Antibody changes against a lipoyl-binding domain

The target is a lipoyl-binding domain-containing protein from Alphaproteobacteria, possibly just one domain of it: MSDLKDITLPDLGEGVTEATLVEWLVETGAAFKAGDTLVEIMTDKVSMEVDAAEDGTLVETLVANDTEVAAGTILGQYRPAGA

The starting antibody Fv, numbered sequentially along each chain, with H: marking heavy-chain residues, L: light-chain residues and no prefix the target's: VH: QVQLTESGPGLVAPSQSLSITCTVSGFTLSLTRMHWVRQPPGKGLEWLVVISHKGDKYYNSALKSRLSISKDNSKSQVFLKMNSLQTDDTAMYYCARLSQMDYWGQGTTLTVSS VL: DIELTQSPATLSVTPGDSVSLSCRASQSVEIFLHWYQQKSHESPRLLIKYASQSASGIPSRFSGSGSGTDFTLSINSVETEDFGMYFCQQNVLGRLTFGGGTKLEIK

All structures and binding effects here are computed predictions rather than measurements.

Is H:Thr32→Asn/H:Leu98→Ser/L:Val29→Leu positive, negative or null for predicted affinity? Positive, and this becomes the parent sequence. In CDR-H1, H:Thr32 only grazes Thr37, whereas asparagine hydrogen-bonds to Asp36. In CDR-H3, H:Leu98 rests against Asp51, while serine just brushes Glu49; L:29 makes no lasting contact either way. Elsewhere, H:Leu31 reaches Val26, H:Lys54 forms a salt bridge with Glu23, and H:Ser99 hydrogen-bonds to Glu49. Polar groups plausibly suit this acidic surface, though no single change can be credited.

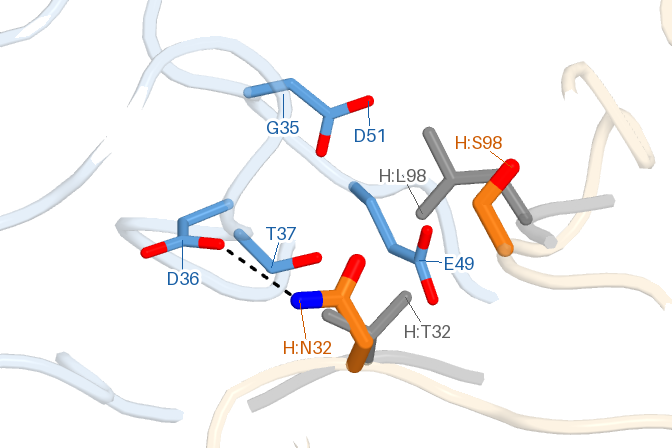
H:Thr32→Asn/H:Leu98→Ser near Asp36, Thr37, Glu49 and Asp51, with old side chains gray, new ones orange and target residues blue. The close-ups each come from a single predicted structure, whose polar contacts are dashed; the description keeps to bonds found in a majority of the models.

True or false: H:Phe27→Lys/H:Ser99→Thr/L:Phe32→Tyr would cost the binder some binding. True, a large loss is predicted. In the parent sequence, H:Phe27 skims Lys33 and Asp36, H:Ser99 bonds to Glu49, and L:Phe32 in CDR-L1 lies against Val46 and Met48. The variant cannot be placed reliably, so no new contacts explain the loss.

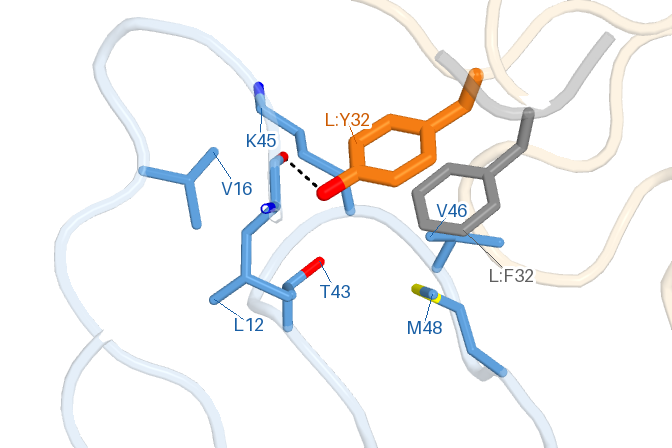
L:Phe32→Tyr near Val46 and Met48.

If H:Asn32→Leu/H:Arg97→Tyr were built, would it beat the parent sequence? Probably not; it is predicted to fall far short. Its position on the target is uncertain, but leucine cannot make H:Asn32's side-chain hydrogen bond to Asp36, and tyrosine removes the positive charge of H:Arg97, which lies against Gly35.

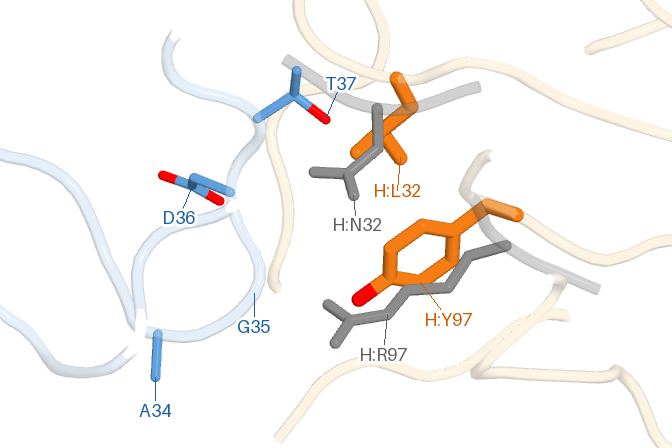
H:Asn32→Leu/H:Arg97→Tyr near Gly35 and Asp36.

Does H:Phe27→Arg/L:Val92→Ala do anything to binding? Yes, it greatly weakens predicted binding, and no dependable complex emerges. Alanine shortens the CDR-L3 side chain resting on Lys45. H:Phe27 has little contact with the target, so if it matters, it may be by supporting CDR-H1's shape.

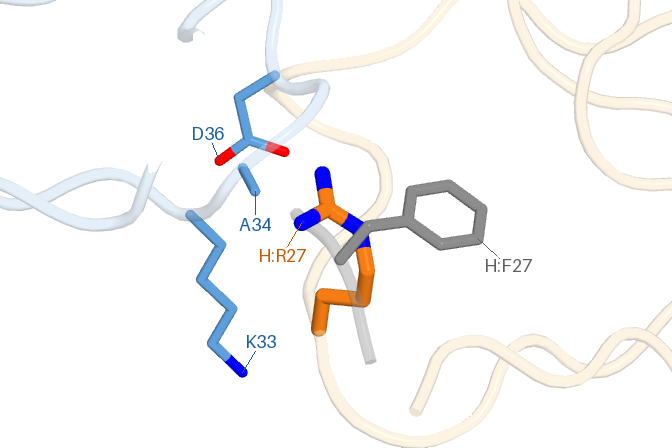
H:Phe27→Arg near Lys33 and Asp36, with the variant laid onto the earlier design's pose.

How does H:Ser98→Met/L:Tyr50→Leu rate for predicted affinity: positive, negative or null? Negative. Methionine adds bulk where serine brushes Glu49, and leucine removes the CDR-L2 ring lying against Met48. Aromatic rings often pair well with methionine, but the variant's placement is too uncertain to blame either change.

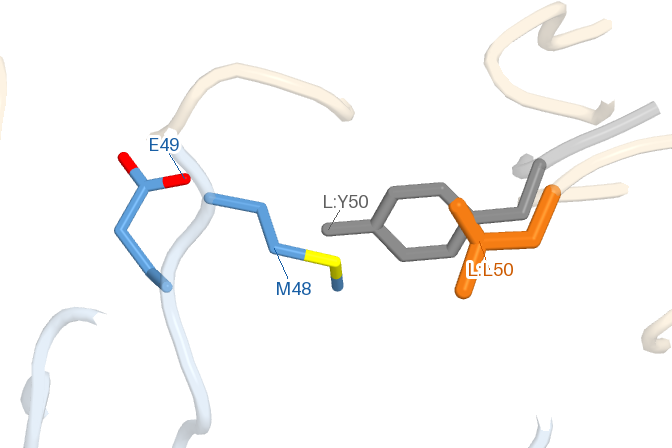
L:Tyr50→Leu near Met48 and Glu49.

True or false: H:Ser52→Asp/H:Gln100→Lys would cost some binding. False; predicted binding improves, and both changes enter the parent sequence. H:Gln100 only grazes Glu49 and Asp51, whereas lysine forms a salt bridge with Asp51, a natural match for this acidic strand. H:52 in CDR-H2 has no steady contact before or after, but neighboring H:His53 now touches and hydrogen-bonds to Glu23, so either change could contribute.

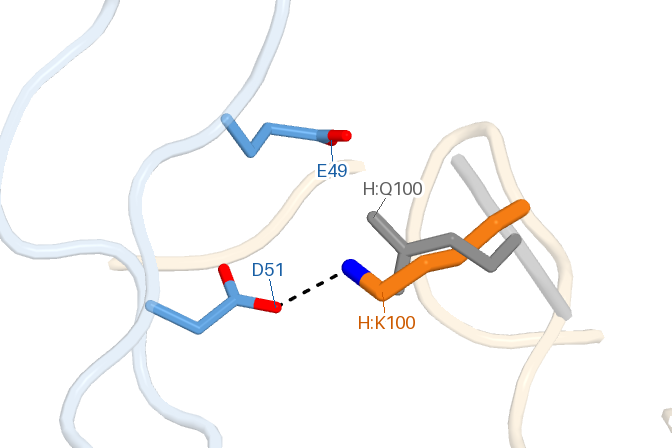
H:Gln100→Lys near Glu49 and Asp51.

Would H:Lys100→Gln/L:Ile31→Phe outdo the parent sequence? Probably not; its predicted binding is far weaker. Glutamine gives up the Asp51 salt bridge, and H:His53 no longer rests against Glu23. Phenylalanine keeps isoleucine's contacts with Leu12 and Gly13 and adds Val16, while H:Arg33 gains a hydrogen bond to Ser47 and closer contact with Glu49. These additions apparently cannot offset the lost charge, or the ring carries a cost of its own.

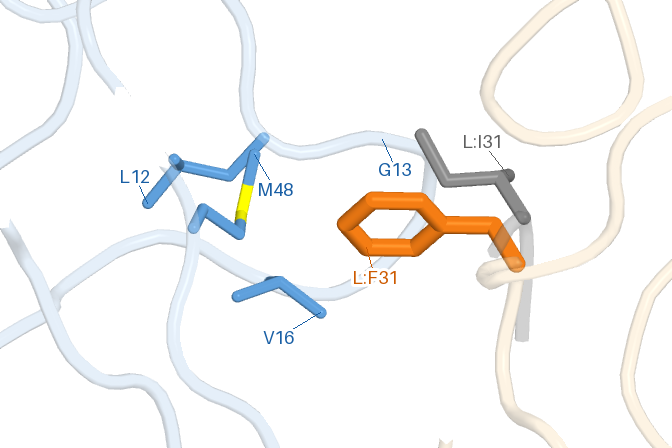
L:Ile31→Phe near Leu12, Gly13 and Val16.

Does L:Phe32→Arg/L:Leu93→Val affect binding at all? Yes, the predicted effect is a sharp weakening, with no reliable binding arrangement. Arginine puts a charge where L:Phe32 meets hydrophobic Val46, possibly a poor match. Valine shortens L:Leu93, which lies against Lys45 and bonds to it backbone to backbone.

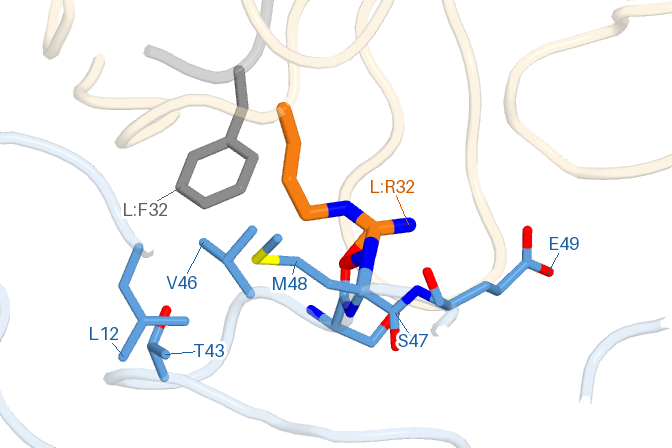
L:Phe32→Arg near Val46 and Met48.

Positive, negative or null: what is H:Ser98→Leu/H:Lys100→Gln/H:Met101→Ile for predicted affinity? Strongly negative. These CDR-H3 changes restore bulk near Glu49, remove the lysine paired with Asp51, and alter a residue with no regular target contact. The lost charge is a plausible cause, though the modelled complex is too uncertain to show it.

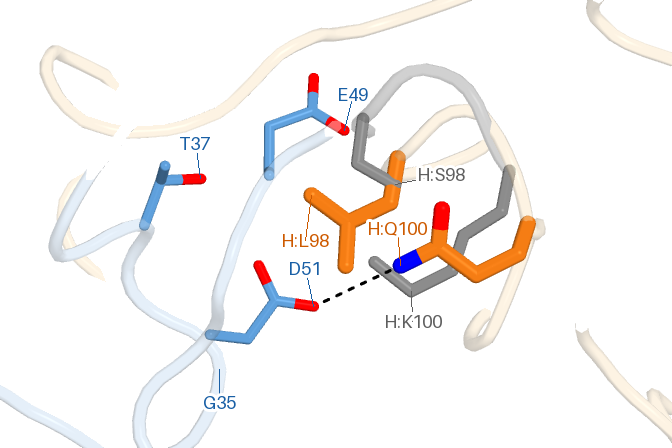
H:Ser98→Leu/H:Lys100→Gln near Glu49 and Asp51.

True or false: H:Leu31→Ile/H:Arg97→Asn would give up some binding. True, and the predicted loss is large. H:Leu31 nestles against Leu25, Val26 and Asp36, its backbone hydrogen-bonding to Thr37. Isoleucine keeps Leu25 and Asp36 but loses Val26 and that bond, perhaps because it branches closer to the backbone. Asparagine retains only a trace of arginine's contact with Gly35, and a new bond from H:Asn32 to Thr37 does not appear to compensate.

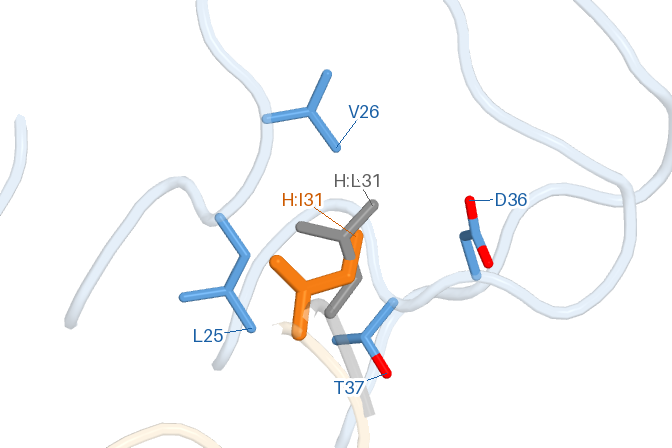
H:Leu31→Ile near Leu25, Val26, Asp36 and Thr37.

Assuming H:Leu31→Val/H:Ser99→Thr were made, would it bind better than the parent sequence? Probably not; it is predicted to trail far behind. Of leucine's partners, valine keeps only Leu25. Threonine preserves serine's backbone hydrogen bond to Glu49 and adds a side-chain bond, so the contacts point toward H:31 as the likelier problem.

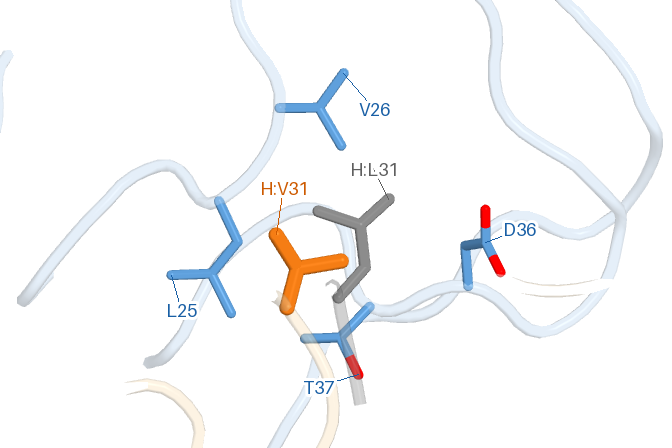
H:Leu31→Val near Leu25, Val26, Asp36 and Thr37.

Does H:Arg97→Tyr/H:Ser99→Arg/L:Tyr50→His make any difference? Yes, it weakens predicted binding severely. The changes replace the residues meeting Gly35, Glu49 and Met48, respectively. Arginine might seem suited to Glu49, but it is much larger than serine, and without a trustworthy complex the cause stays open.

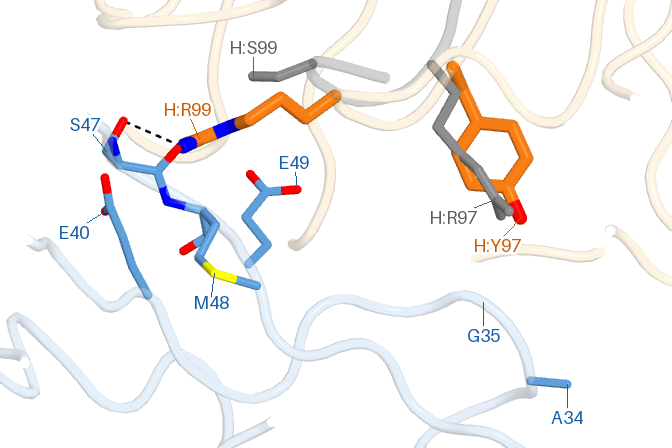
H:Ser99→Arg/H:Arg97→Tyr near Gly35, Glu40 and Glu49.

Is H:Phe27→Glu/H:Leu31→Val/H:Lys100→Tyr positive, negative or null for predicted affinity? Strongly negative, with no settled placement. Glutamate brings negative charge near Asp36, valine shortens the side chain reaching Val26, and tyrosine cannot form the Asp51 salt bridge. Any of these could hurt.

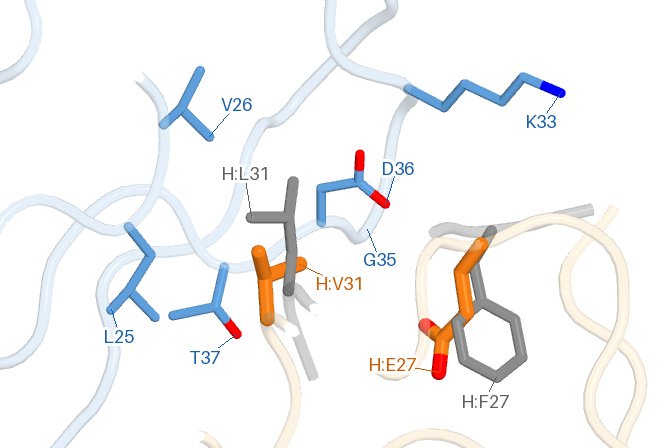
H:Leu31→Val/H:Phe27→Glu near Leu25, Val26, Lys33 and Asp36.

True or false: H:Arg33→His/H:Ser98→Arg/L:Ser28→Ile would sacrifice some binding. True, a steep drop is predicted. H:Arg33 forms salt bridges with Glu40 and Glu49, which shorter, mostly neutral histidine is unlikely to preserve. The serines only skim Glu49 and Lys45, respectively. The variant's own contacts cannot be determined.

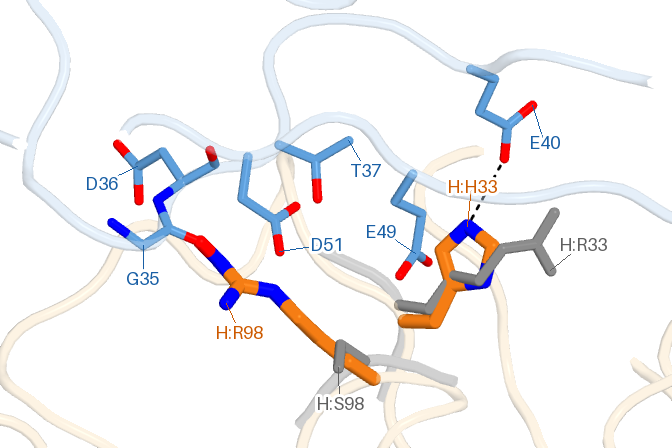
H:Arg33→His/H:Ser98→Arg near Glu40, Glu49 and Asp51.

If H:His53→Tyr/L:Phe32→Thr were built, would it beat the parent sequence? Most likely yes; predicted binding improves, making it the new parent sequence. Tyrosine gives up histidine's contacts with Glu23 but keeps Leu25 and extends to Thr37. Threonine only brushes Val46, where phenylalanine lay against it. Meanwhile L:Glu30 settles onto Val46 and hydrogen-bonds to Thr43, H:Lys100 adds a salt bridge to Glu49, and L:Leu93 loses its backbone bond to Lys45. The smaller L:32 may let its neighbors fit better, though the changes are not tested separately.

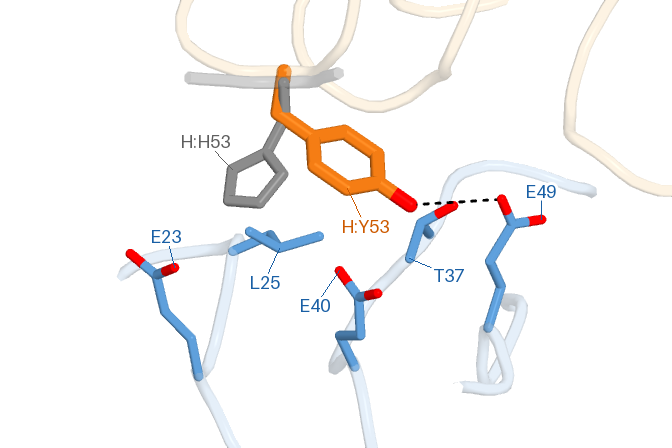
H:His53→Tyr near Glu23, Leu25 and Thr37.

Does H:Tyr53→Asn/H:Ser99→Glu/L:Glu30→Asp do anything to binding? Yes, predicted binding falls sharply, and the complex becomes uncertain. Asparagine removes the ring lying on Leu25 and Thr37. Glutamate at H:99 would face Glu49 with a like charge, and aspartate may be too short for L:Glu30's contacts with Thr43, Lys45 and Val46.

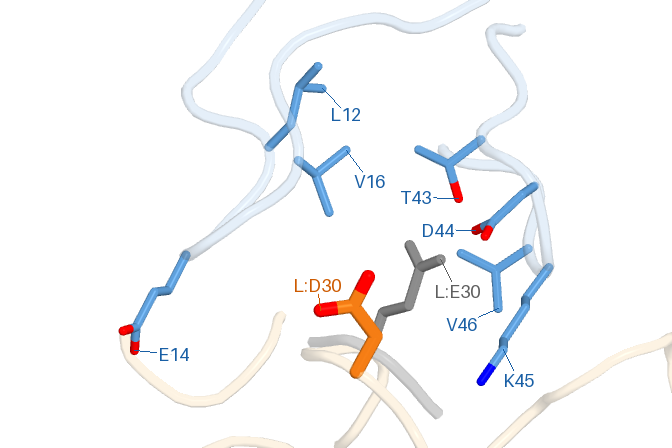
L:Glu30→Asp near Thr43, Lys45 and Val46.

How does H:Leu31→Ala/L:Ser28→Arg rate for predicted affinity? Strongly negative. Alanine strips away most of the side chain that meets Leu25, Val26 and Asp36, while arginine puts positive charge near Lys45, which serine only grazes. No reliable placement shows which matters more.

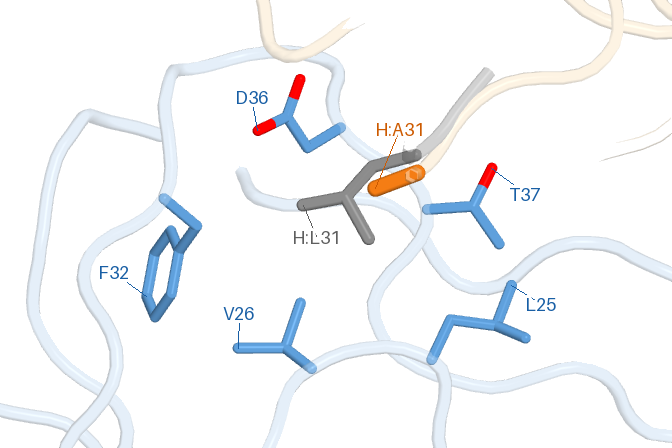
H:Leu31→Ala near Leu25, Val26 and Asp36.

True or false: H:Phe27→Arg/H:Tyr53→Asn/H:Ser99→Ile would cost some binding. True, the predicted loss is large. The binder shifts and makes attractive new contacts: arginine lies against Lys33 and pairs with Asp36, asparagine trades Leu25 and Thr37 for a bond to Glu23, and isoleucine spreads over Glu40, Ser47, Met48 and Glu49, keeping only the backbone bond to Glu49. H:Asn32 gains Leu25 and Glu40, and L:Lys49 pairs with Asp51. However, H:Thr28 loses its hydrogen bonds to Asp36 and H:Leu31 leaves Leu25, which suggests that the original CDR-H1 seating matters more than these gains.

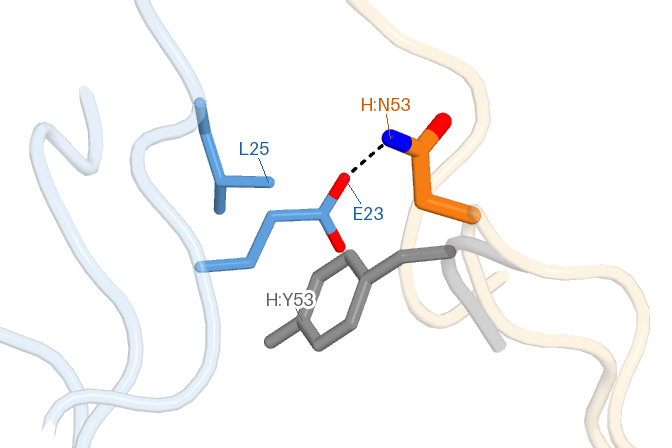
H:Tyr53→Asn near Glu23 and Leu25, with the old binder laid onto the new pose.

The best design overall carries H:Thr32→Asn/H:Ser52→Asp/H:His53→Tyr/H:Leu98→Ser/H:Gln100→Lys/L:Val29→Leu/L:Phe32→Thr. It is predicted to bind far better than the start, with a confidently modelled interface: VH: QVQLTESGPGLVAPSQSLSITCTVSGFTLSLNRMHWVRQPPGKGLEWLVVIDYKGDKYYNSALKSRLSISKDNSKSQVFLKMNSLQTDDTAMYYCARSSKMDYWGQGTTLTVSS VL: DIELTQSPATLSVTPGDSVSLSCRASQSLEITLHWYQQKSHESPRLLIKYASQSASGIPSRFSGSGSGTDFTLSINSVETEDFGMYFCQQNVLGRLTFGGGTKLEIK

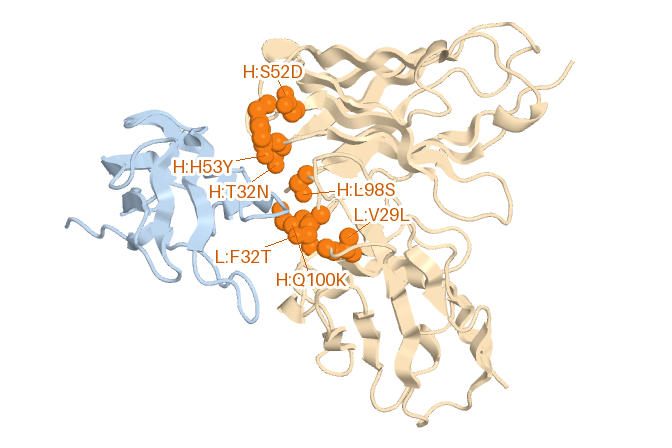
The whole final complex, with the target pale blue, the binder pale orange and side chains that differ from the start as orange spheres.

What does this target want from a binder? Because every trial combines changes, each positional preference is an inference. The predictions favor positive side chains facing its acidic residues: H:Arg33 at Glu40 and Glu49, H:Lys54 at Glu23, and H:Lys100 at Glu49 and Asp51. They also favor compact hydrogen-bonding residues, with H:Thr28 and H:Asn32 at Asp36 and H:Ser99 at Glu49, alongside a small H:98 and H:Arg97 against Gly35.

Hydrophobic contact centers on H:Leu31 at Leu25 and Val26, with H:Tyr53 covering Leu25 and Thr37. In the light chain, the predictions favor L:Ile31 at Leu12 and Gly13, aromatic L:Tyr50 at Met48, L:Val92 at Val46, and the reach of L:Glu30 to Thr43 alongside a small L:32.

The predictions argue against shortening or rebranching H:Leu31, replacing H:Phe27 with a charged residue, removing the positive charges at H:33, H:97 or H:100, enlarging H:98 or H:99, and gaining new contacts at the expense of CDR-H1's hold on Leu25 and Asp36.